# Exploring a minibinder for a ribbon-helix-helix protein

The target is a ribbon-helix-helix domain-containing protein from Bacillota, possibly just one domain of it.

Target sequence: MKKVVKVKAPKEVAEAYKMIKKKIDYPVLLQDKWAFEDFLQLKEKIDIMLTIESFSAPGYIKRDDSITVYVEEALLDQLKERAEELGVKRNTIMIQAIKNYCTYHGKEIGIKFDWSF

Starting binder: MSEDARRAIIARQVVRAARRIYDEARFQRLMARVKRDSGLTRDQLDRIYDAYYTARFRREFLGQ

Here is the predicted structure of the unmutated complex.
């Protein structure tokens, strides 16, 4: 069963995802699924993935925007399980997954995002 | 939404994306995911391949 989920996210991530979705023309009904599946394949690179959770650093980036995603409930359950393994909220890994997706596809089309985090 | 309508929406989007992709490796990665996740019919998949290779031919041999 597919769910509509609102992900609170930093404005720069929300704007990047909107831009990437417009530029690569992947199917709207599948693209969010693919972004999160890409993240779930990164188990062996876990220490690289959590740049957004640096709460002890000055300049913690607040989540002042939102991203609406359309995904299967089973995928949301997998993301929740992964977040528990990492000791963070599901929302946090969803933001990280989207950031990673934007970075990867941006590179393929000649766009380099200069992330503040 | 019916499954036929869902497939038609996906097929139209992938045809549009396929015409804009220059790198064949990128196109094949897209198609591997589309085949896995979309439920598109063989005729719909064939139309996507035709769109990609027609666009590629026009760019490479007709300067379009």
């Amino acid at each position: 069963m597919k769910k509509v989920v609102k992900v609170k996210a930093p404005k720069e991530v929300a704007e990047a995802y909107k831009m990437i979705k417009k530029k690569i023309d992947y199917p709207v009904l599948l693209q969010d699924k693919w972004a999160f599946e890409d993240f779930l394949q990164l188990k062996e690179k876990i220490d690289i993935m959590l740049t957004i959770e640096s709460f002890s650093a000055p300049g913690y980036i607040k989540r002042d925007d939102s991203i609406t995603v359309y995904v299967e409930e089973a995928l949301l359950d997998q993301l929740k399980e992964r977040a528990e393994e990492l000791g963070v909220k599901r929302n946090t890994i969803m933001i990280q997954a989207i950031k990673n997706y934007c970075t990867y596809h941006g590179k393929e089309i000649g766009i380099k995002f200069d992330w503040s985090f | 939404m019916s499954e036929d309508a869902r497939r038609a929406i996906i097929a139209r989007q992938v045809v549009r994306a396929a015409r804009r992709i220059y790198d064949e490796a990128r196109f094949q990665r897209l198609m591997a995911r589309v085949k896995r996740d979309s439920g598109l019919t063989r005729d719909q998949l064939d139309r996507i391949y035709d769109a990609y290779y027609t666009a590629r031919f026009r760019r490479e041999f007709l300067g379009q």

All structures and binding effects here are computed predictions, and none were measured.

## Round 1: R to H at position 26

In the binder's second helix, R26 lay against the target's E108 and formed a salt bridge with it. According to the structural model, the mutation to histidine left binding about the same, so the starting design remained the parent. H26 gave up E108 and hydrogen-bonded to the target's Y26. Either the new bond compensated or the salt bridge had been worth little.

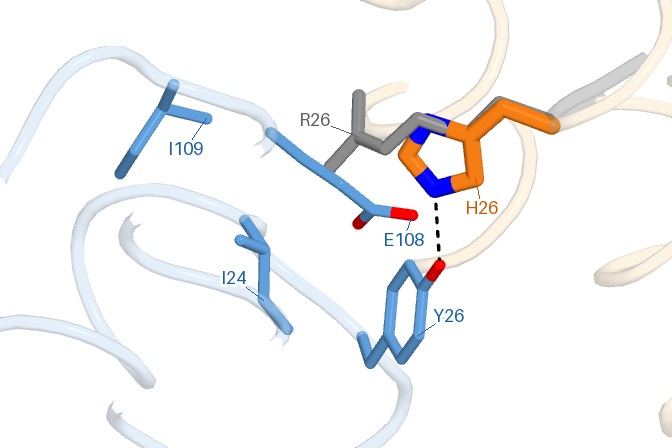
R to H at position 26 near the target's Y26 and E108, with the old side chain in gray, the new one in orange and target residues in blue. Here and below, any dashes link polar atoms that lie close in one sampled model; a bond that most other predictions lack is treated as absent in the text.

## Round 2: I to L at position 9

I9, in the binder's first helix, had no consistent contact with the target. Predicted affinity went up with leucine, and this design became the parent. L9 settled against the target's L29, as did the binder's R6. Leucine branches farther from the backbone than isoleucine, which probably helped it reach this hydrophobic neighbor.

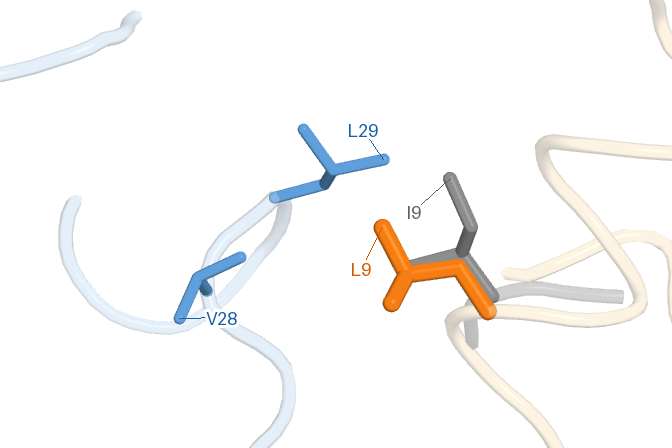
I to L at position 9, with the target's V28 and L29.

## Round 3: V to G at position 14 and L to F at position 30

The binder's V14, in the first helix, rested on the target's P27, while its L30, in the second, met the target's Y26 and W34. For predicted binding, the pair was beneficial, and both mutations were carried forward.

G14 only grazed P27, but F30 reached that proline while keeping Y26 and W34. The binder's A17 also picked up the target's Y26. A phenyl ring suits a surface made of rings, and glycine may have made room for it, though this round could not divide the credit.

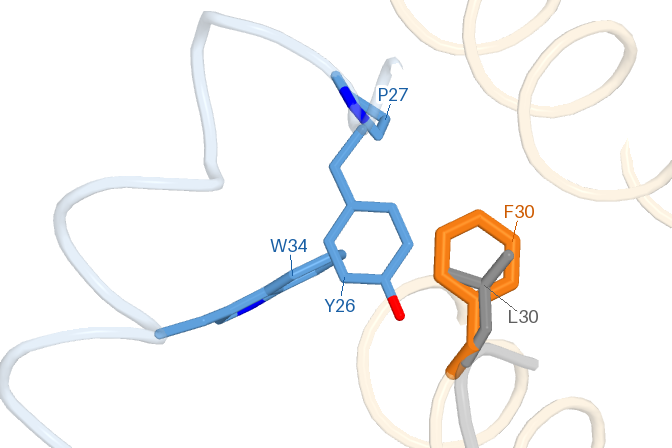
L to F at position 30, with the target's Y26, P27 and W34.

## Round 4: D to G at position 37

D37, in the binder's second helix, touched the target's L30 and K33, formed a salt bridge with K33 and hydrogen-bonded to W34. It also sat near the like-charged E37 of the target. In the model, glycine sharply decreased binding, and the parent stayed. No reliable binding arrangement emerged. Removing the side chain probably took away a polar anchor that mattered more than the nearby repulsion.

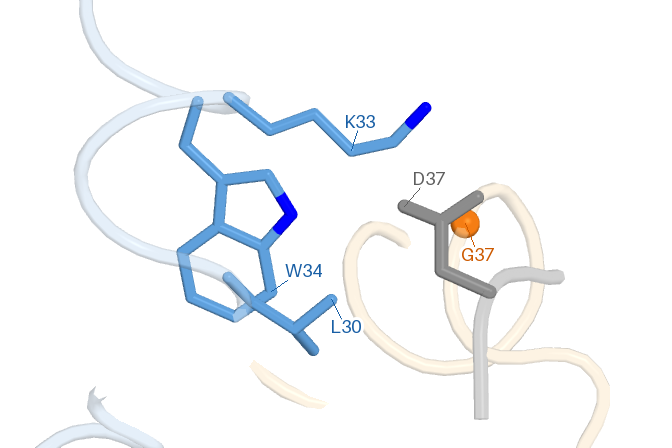
D to G at position 37, with the target's L30, K33 and W34.

## Round 5: D to P at position 37

Proline next replaced the aspartate that linked the binder to the target's K33 and W34. Predicted affinity fell steeply, and the mutation was dropped. The model could not place this binder with confidence. Proline offers neither a charge for the lysine nor a side-chain acceptor for the tryptophan's NH, and it may also have distorted the helix.

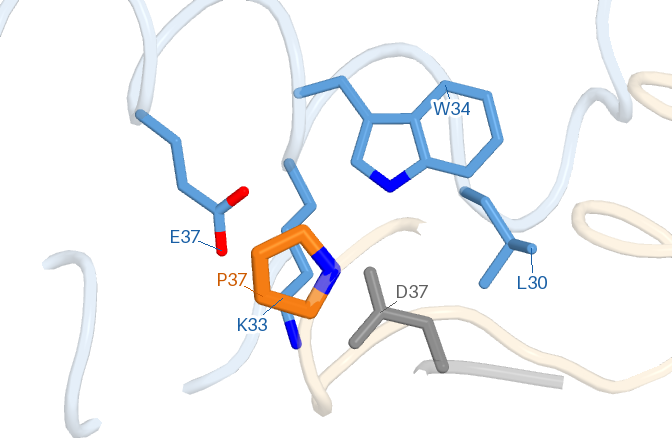
D to P at position 37, overlaid on the parent's pose, with the target's L30, K33, W34 and E37.

## Round 6: R to Q at position 20 and R to Y at position 29

The binder's R20, in the first helix, hydrogen-bonded to the target backbone at K22 and K23 and leaned on D25. Its R29, in the second, touched and hydrogen-bonded to the target's Y104 and paired with E108. For predicted binding, the combination was highly detrimental, and neither mutation was kept.

There was no trustworthy complex to inspect. Losing two positive charges near acidic target residues might have been responsible, but the damage could not be assigned to either mutation.

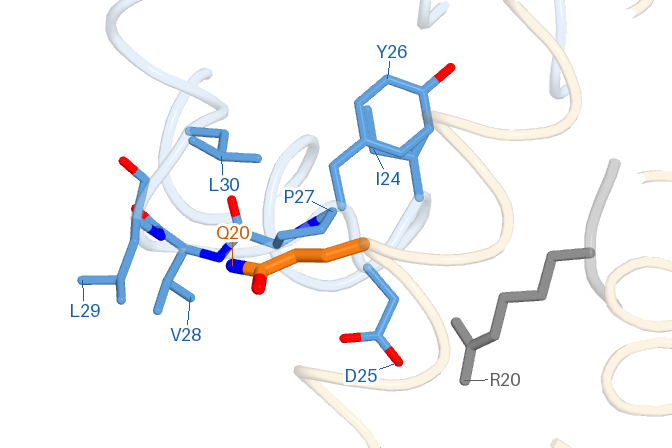
R to Q at position 20, overlaid on the parent's pose, with target residues I24 through L30.

## Round 7: V to Y at position 34

V34, in the binder's second helix, nestled against the target's W34. According to the model, tyrosine greatly weakened binding, so valine stayed. The variant had no dependable docked position. The likeliest explanation was crowding, since a space that fits valine need not fit a large aromatic ring.

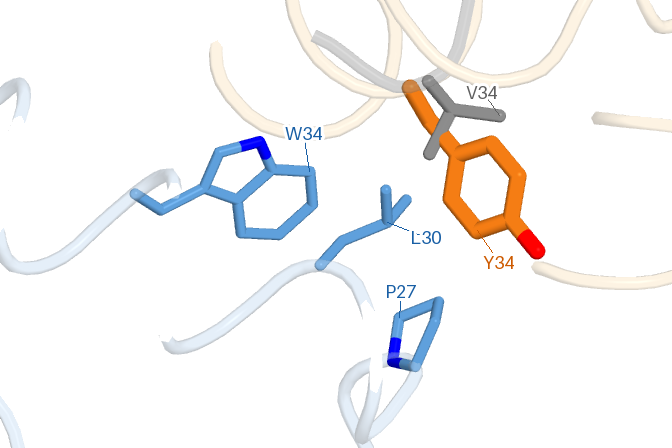
V to Y at position 34, with the target's P27, L30 and W34.

## Round 8: I to L at position 21

I21, in the loop after the binder's first helix, only brushed the target's Y26. Predicted affinity held about level with leucine, and the parent was unchanged. L21 made glancing contact with the target's Y26 and E108, apparently too little for the change of shape to matter.

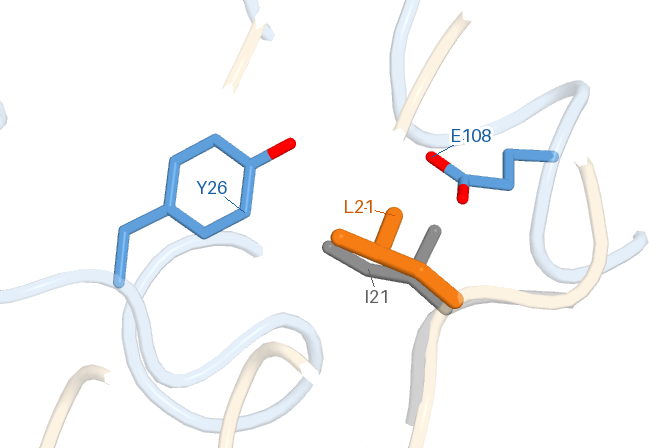
I to L at position 21, with the target's Y26 and E108.

## Round 9: R to A at position 26

The binder's R26, still paired with the target's E108, was trimmed to alanine. For predicted binding, this was roughly neutral, and it was not adopted. A26 made no lasting contact with the target. With nothing replacing the salt bridge this time, the result suggested that it contributed little, as is common for charge pairs exposed to water.

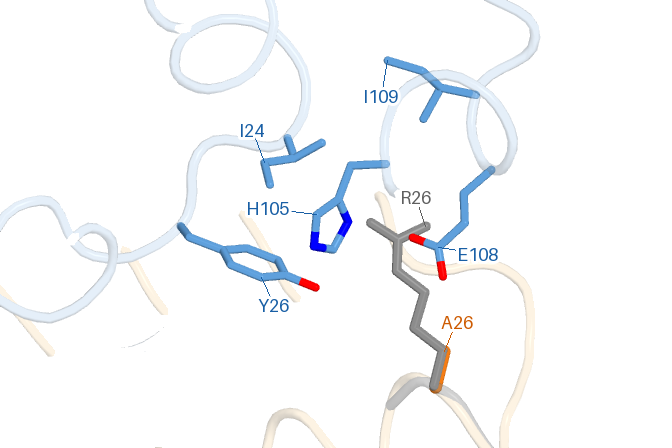
R to A at position 26, with the target's Y26, H105 and E108.

## Round 10: Q to A at position 13

Q13, in the binder's first helix, lay across the target's P27 and V28 and hydrogen-bonded to the V28 backbone. The structural model had alanine decreasing binding, so glutamine was retained. A13 still touched P27 but lost V28 entirely. Glutamine's length and amide group probably both helped it hold this target loop.

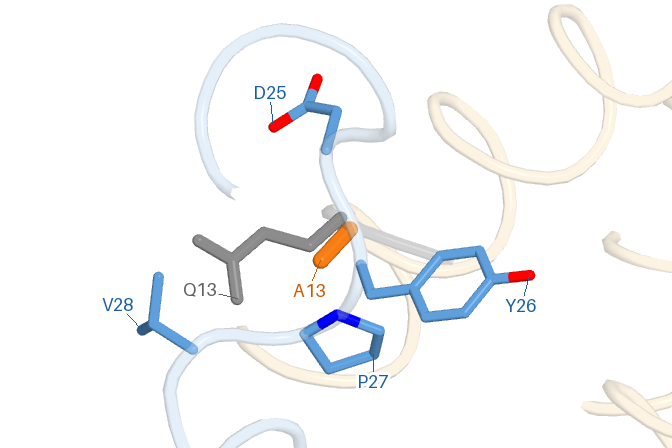
Q to A at position 13, with the target's P27 and V28.

## Round 11: F to L at position 30

The binder's F30, which contacted the target's Y26, P27 and W34, was returned to leucine while G14 stayed. Predicted affinity dropped a long way, and the parent stood.

L30 kept Y26 and W34 but missed P27. The binder's D37 lost its contact with the target's L30 and its salt bridge to K33, while the binder's R20 traded its K23 backbone bond for a salt bridge with D25. This isolated the value of phenylalanine, at least alongside G14: leucine seemed too small to fill the site.

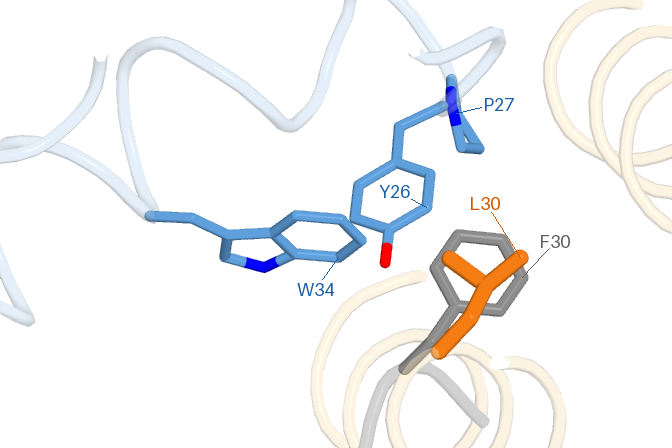
F to L at position 30, with the target's Y26, P27 and W34.

## Round 12: D to Y at position 37

Tyrosine took the place of the binder's D37, the partner of the target's K33 and W34. For predicted binding, it was severely detrimental and was discarded. No convincing complex formed in the model. Tyrosine can hydrogen-bond, but it is bulky and uncharged, so it probably could not reproduce aspartate's close polar fit.

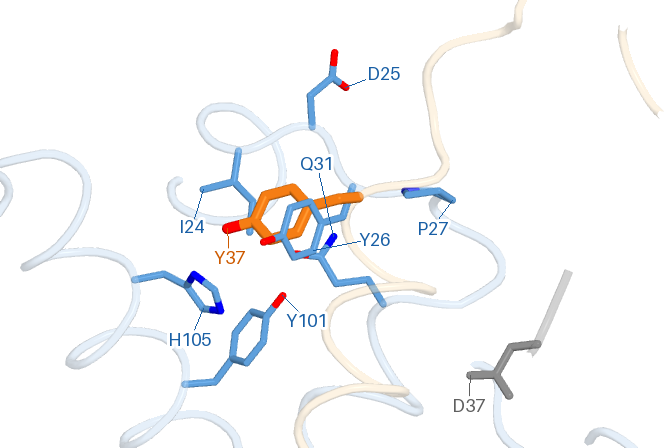
D to Y at position 37, overlaid on the parent's pose, with target residues including Y26, P27, Q31 and H105.

## Round 13: R to N at position 20

The binder's R20, which reached the target's D25 and the backbone of K22 and K23, was now mutated alone. According to the model, asparagine left binding essentially unaffected, and the parent was kept. N20 had no regular target contact, so the arginine looked dispensable. That cast suspicion on position 29 in round 6, although glutamine at 20 was never tested separately.

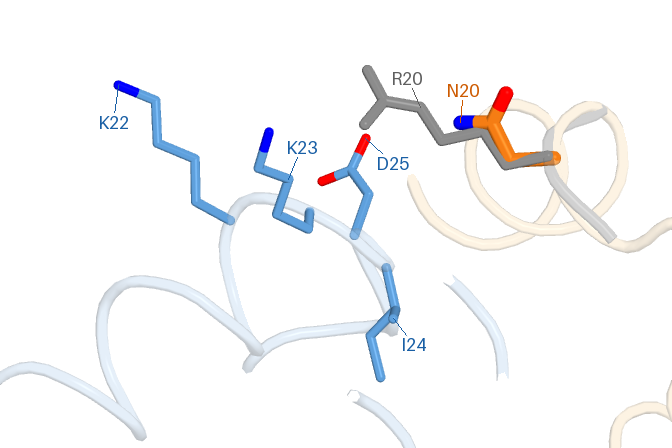
R to N at position 20, with target residues K22 through D25.

## Round 14: R to L at position 16 and F to Y at position 30

R16, in the binder's first helix, touched the target's D25 and formed a salt bridge with it. The binder's F30 sat among the target's Y26, P27 and W34. Predicted affinity went down, and both mutations were set aside.

L16 still touched D25 but could not pair with its charge, and Y30 kept the same neighbors. The binder's A17 gained contact with D25, and its R20 formed a salt bridge there. The cost could have come from placing leucine beside an acid, adding a hydroxyl to a hydrophobic site, or both.

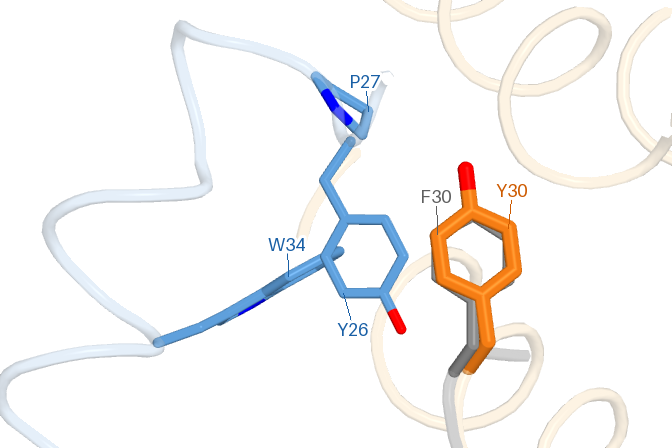
F to Y at position 30, with the target's Y26, P27 and W34.

## Round 15: S to G at position 38

S38, in the binder's second helix, barely reached the target's L30. For predicted binding, glycine was beneficial, and this variant became the parent. G38 made the same faint contact, so the contacts did not explain the gain. Glycine may have eased the backbone geometry near the end of the helix.

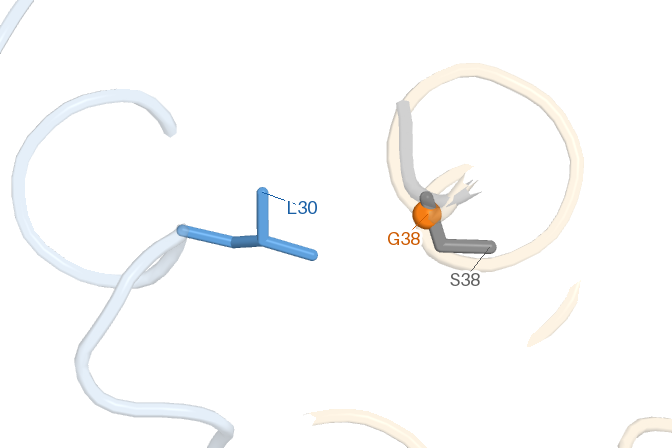
S to G at position 38, with the target's L30.

## Round 16: R to P at position 29 and D to G at position 37

In this parent, the binder's R29 hydrogen-bonded to the target's Y104, and its D37 still held the target's K33 and W34. The model predicted a large decrease in binding, and neither mutation advanced. The binder's placement became uncertain. Glycine at 37 had done that alone in round 4, so little could be learned about P29, though proline usually disrupts a helix.

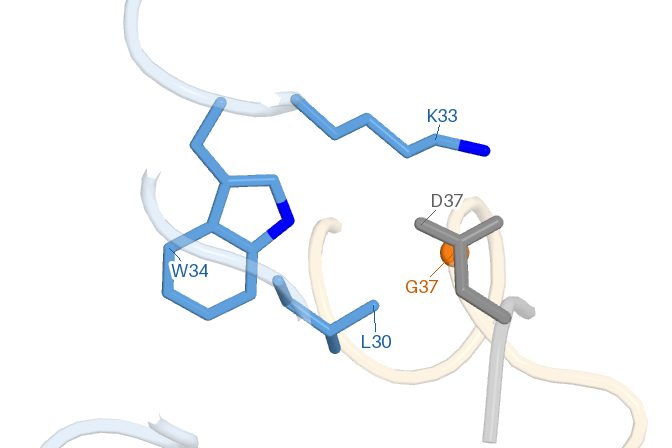
D to G at position 37, with the target's L30, K33 and W34.

## Round 17: R to E at position 26

This mutation reversed the charge of the binder's R26, which formed a salt bridge with the target's E108. Predicted affinity declined, and arginine remained. E26 hydrogen-bonded to the target's Y26 but put a negative charge near E108, and the binder's R20 lost contact with D25. Since histidine and alanine had been tolerated, repulsion was a likelier cause than the missing salt bridge.

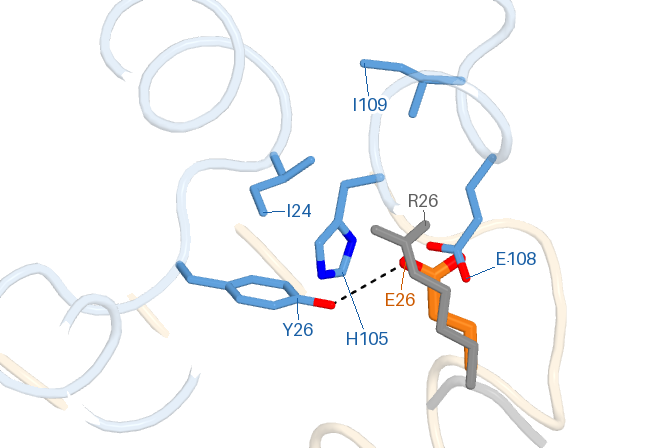
R to E at position 26, with the target's Y26, H105 and E108.

## Round 18: D to M at position 37

Methionine replaced the binder's D37, which sat against the target's L30 and bonded to K33 and W34. For predicted binding, the mutation was strongly detrimental, and the parent carried on. The model found no reliable way to dock it. A flexible hydrophobic chain did no better than glycine, proline or tyrosine, pointing to the carboxylate as the important feature.

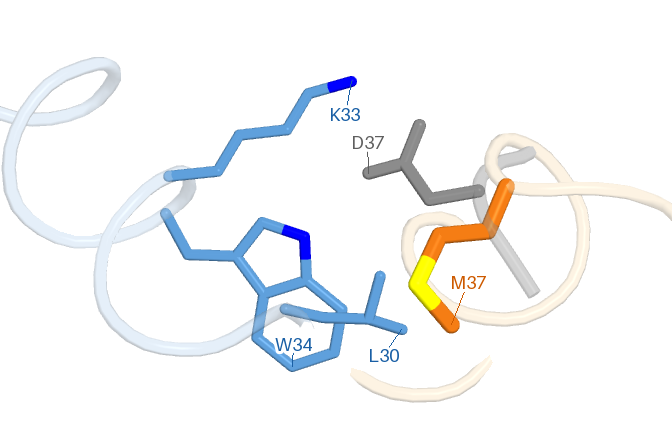
D to M at position 37, overlaid on the parent's pose, with the target's L30, K33 and W34.

## Round 19: L to A at position 9 and A to I at position 17

In the binder's first helix, L9 rested on the target's L29 and A17 on the target's Y26. According to the model, the two mutations together decreased binding substantially, and both were rejected.

A9 scarcely touched L29, while I17 pressed against the target's D25, Y26 and P27, and the binder shifted. Its R16 lost D25, its R20 swapped the K23 backbone bond for a D25 salt bridge, and its R6 met the target's Y70. Isoleucine may have wedged the helix out of place as alanine loosened its hold, but their effects were not separated.

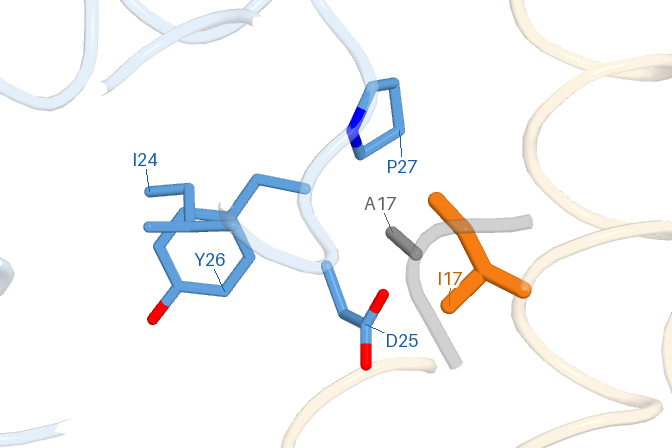
A to I at position 17, with the target's I24, D25, Y26 and P27.

## The best design

The round 15 design was the best overall, with a confidently modelled interface and far better predicted binding than the start. It carried I to L at position 9, V to G at 14, L to F at 30 and S to G at 38.

Final binder: MSEDARRALIARQGVRAARRIYDEARFQRFMARVKRDGGLTRDQLDRIYDAYYTARFRREFLGQ

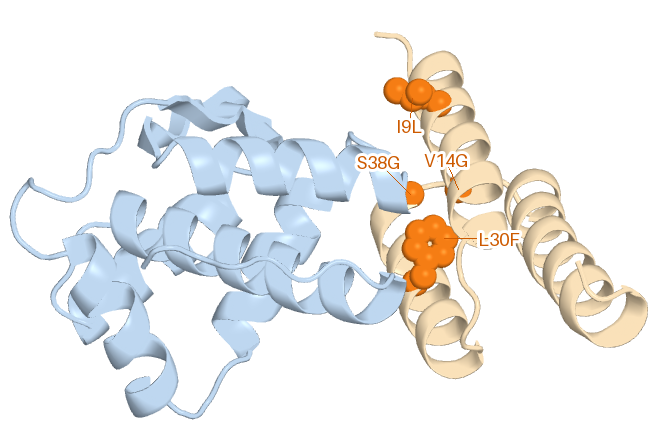
The whole final complex, with the target in pale blue, the binder in pale orange and side chains that differ from the start as orange spheres.

## What this target wants

The predictions favor a binder that grips the target's loop from D25 to L30 and the neighboring K33 and W34. Binder position 30 does best with phenylalanine against Y26, P27 and W34, at least with glycine at 14. Position 37 calls for aspartate to engage K33 and W34, as every replacement tried left the complex uncertain.

Around these, the models favor leucine at 9 against the target's L29, glutamine at 13 for the V28 backbone, compact valine at 34 and glycine at 38. Alanine at 17 and arginine at 16 and 29 are sensible to keep, though they were only changed in pairs. Positions 20, 21 and 26 appear more forgiving.

The predictions argue against removing the acid at 37, shrinking 13 or 30, putting a bulky ring at 34, or placing a negative charge at 26 beside the target's E108.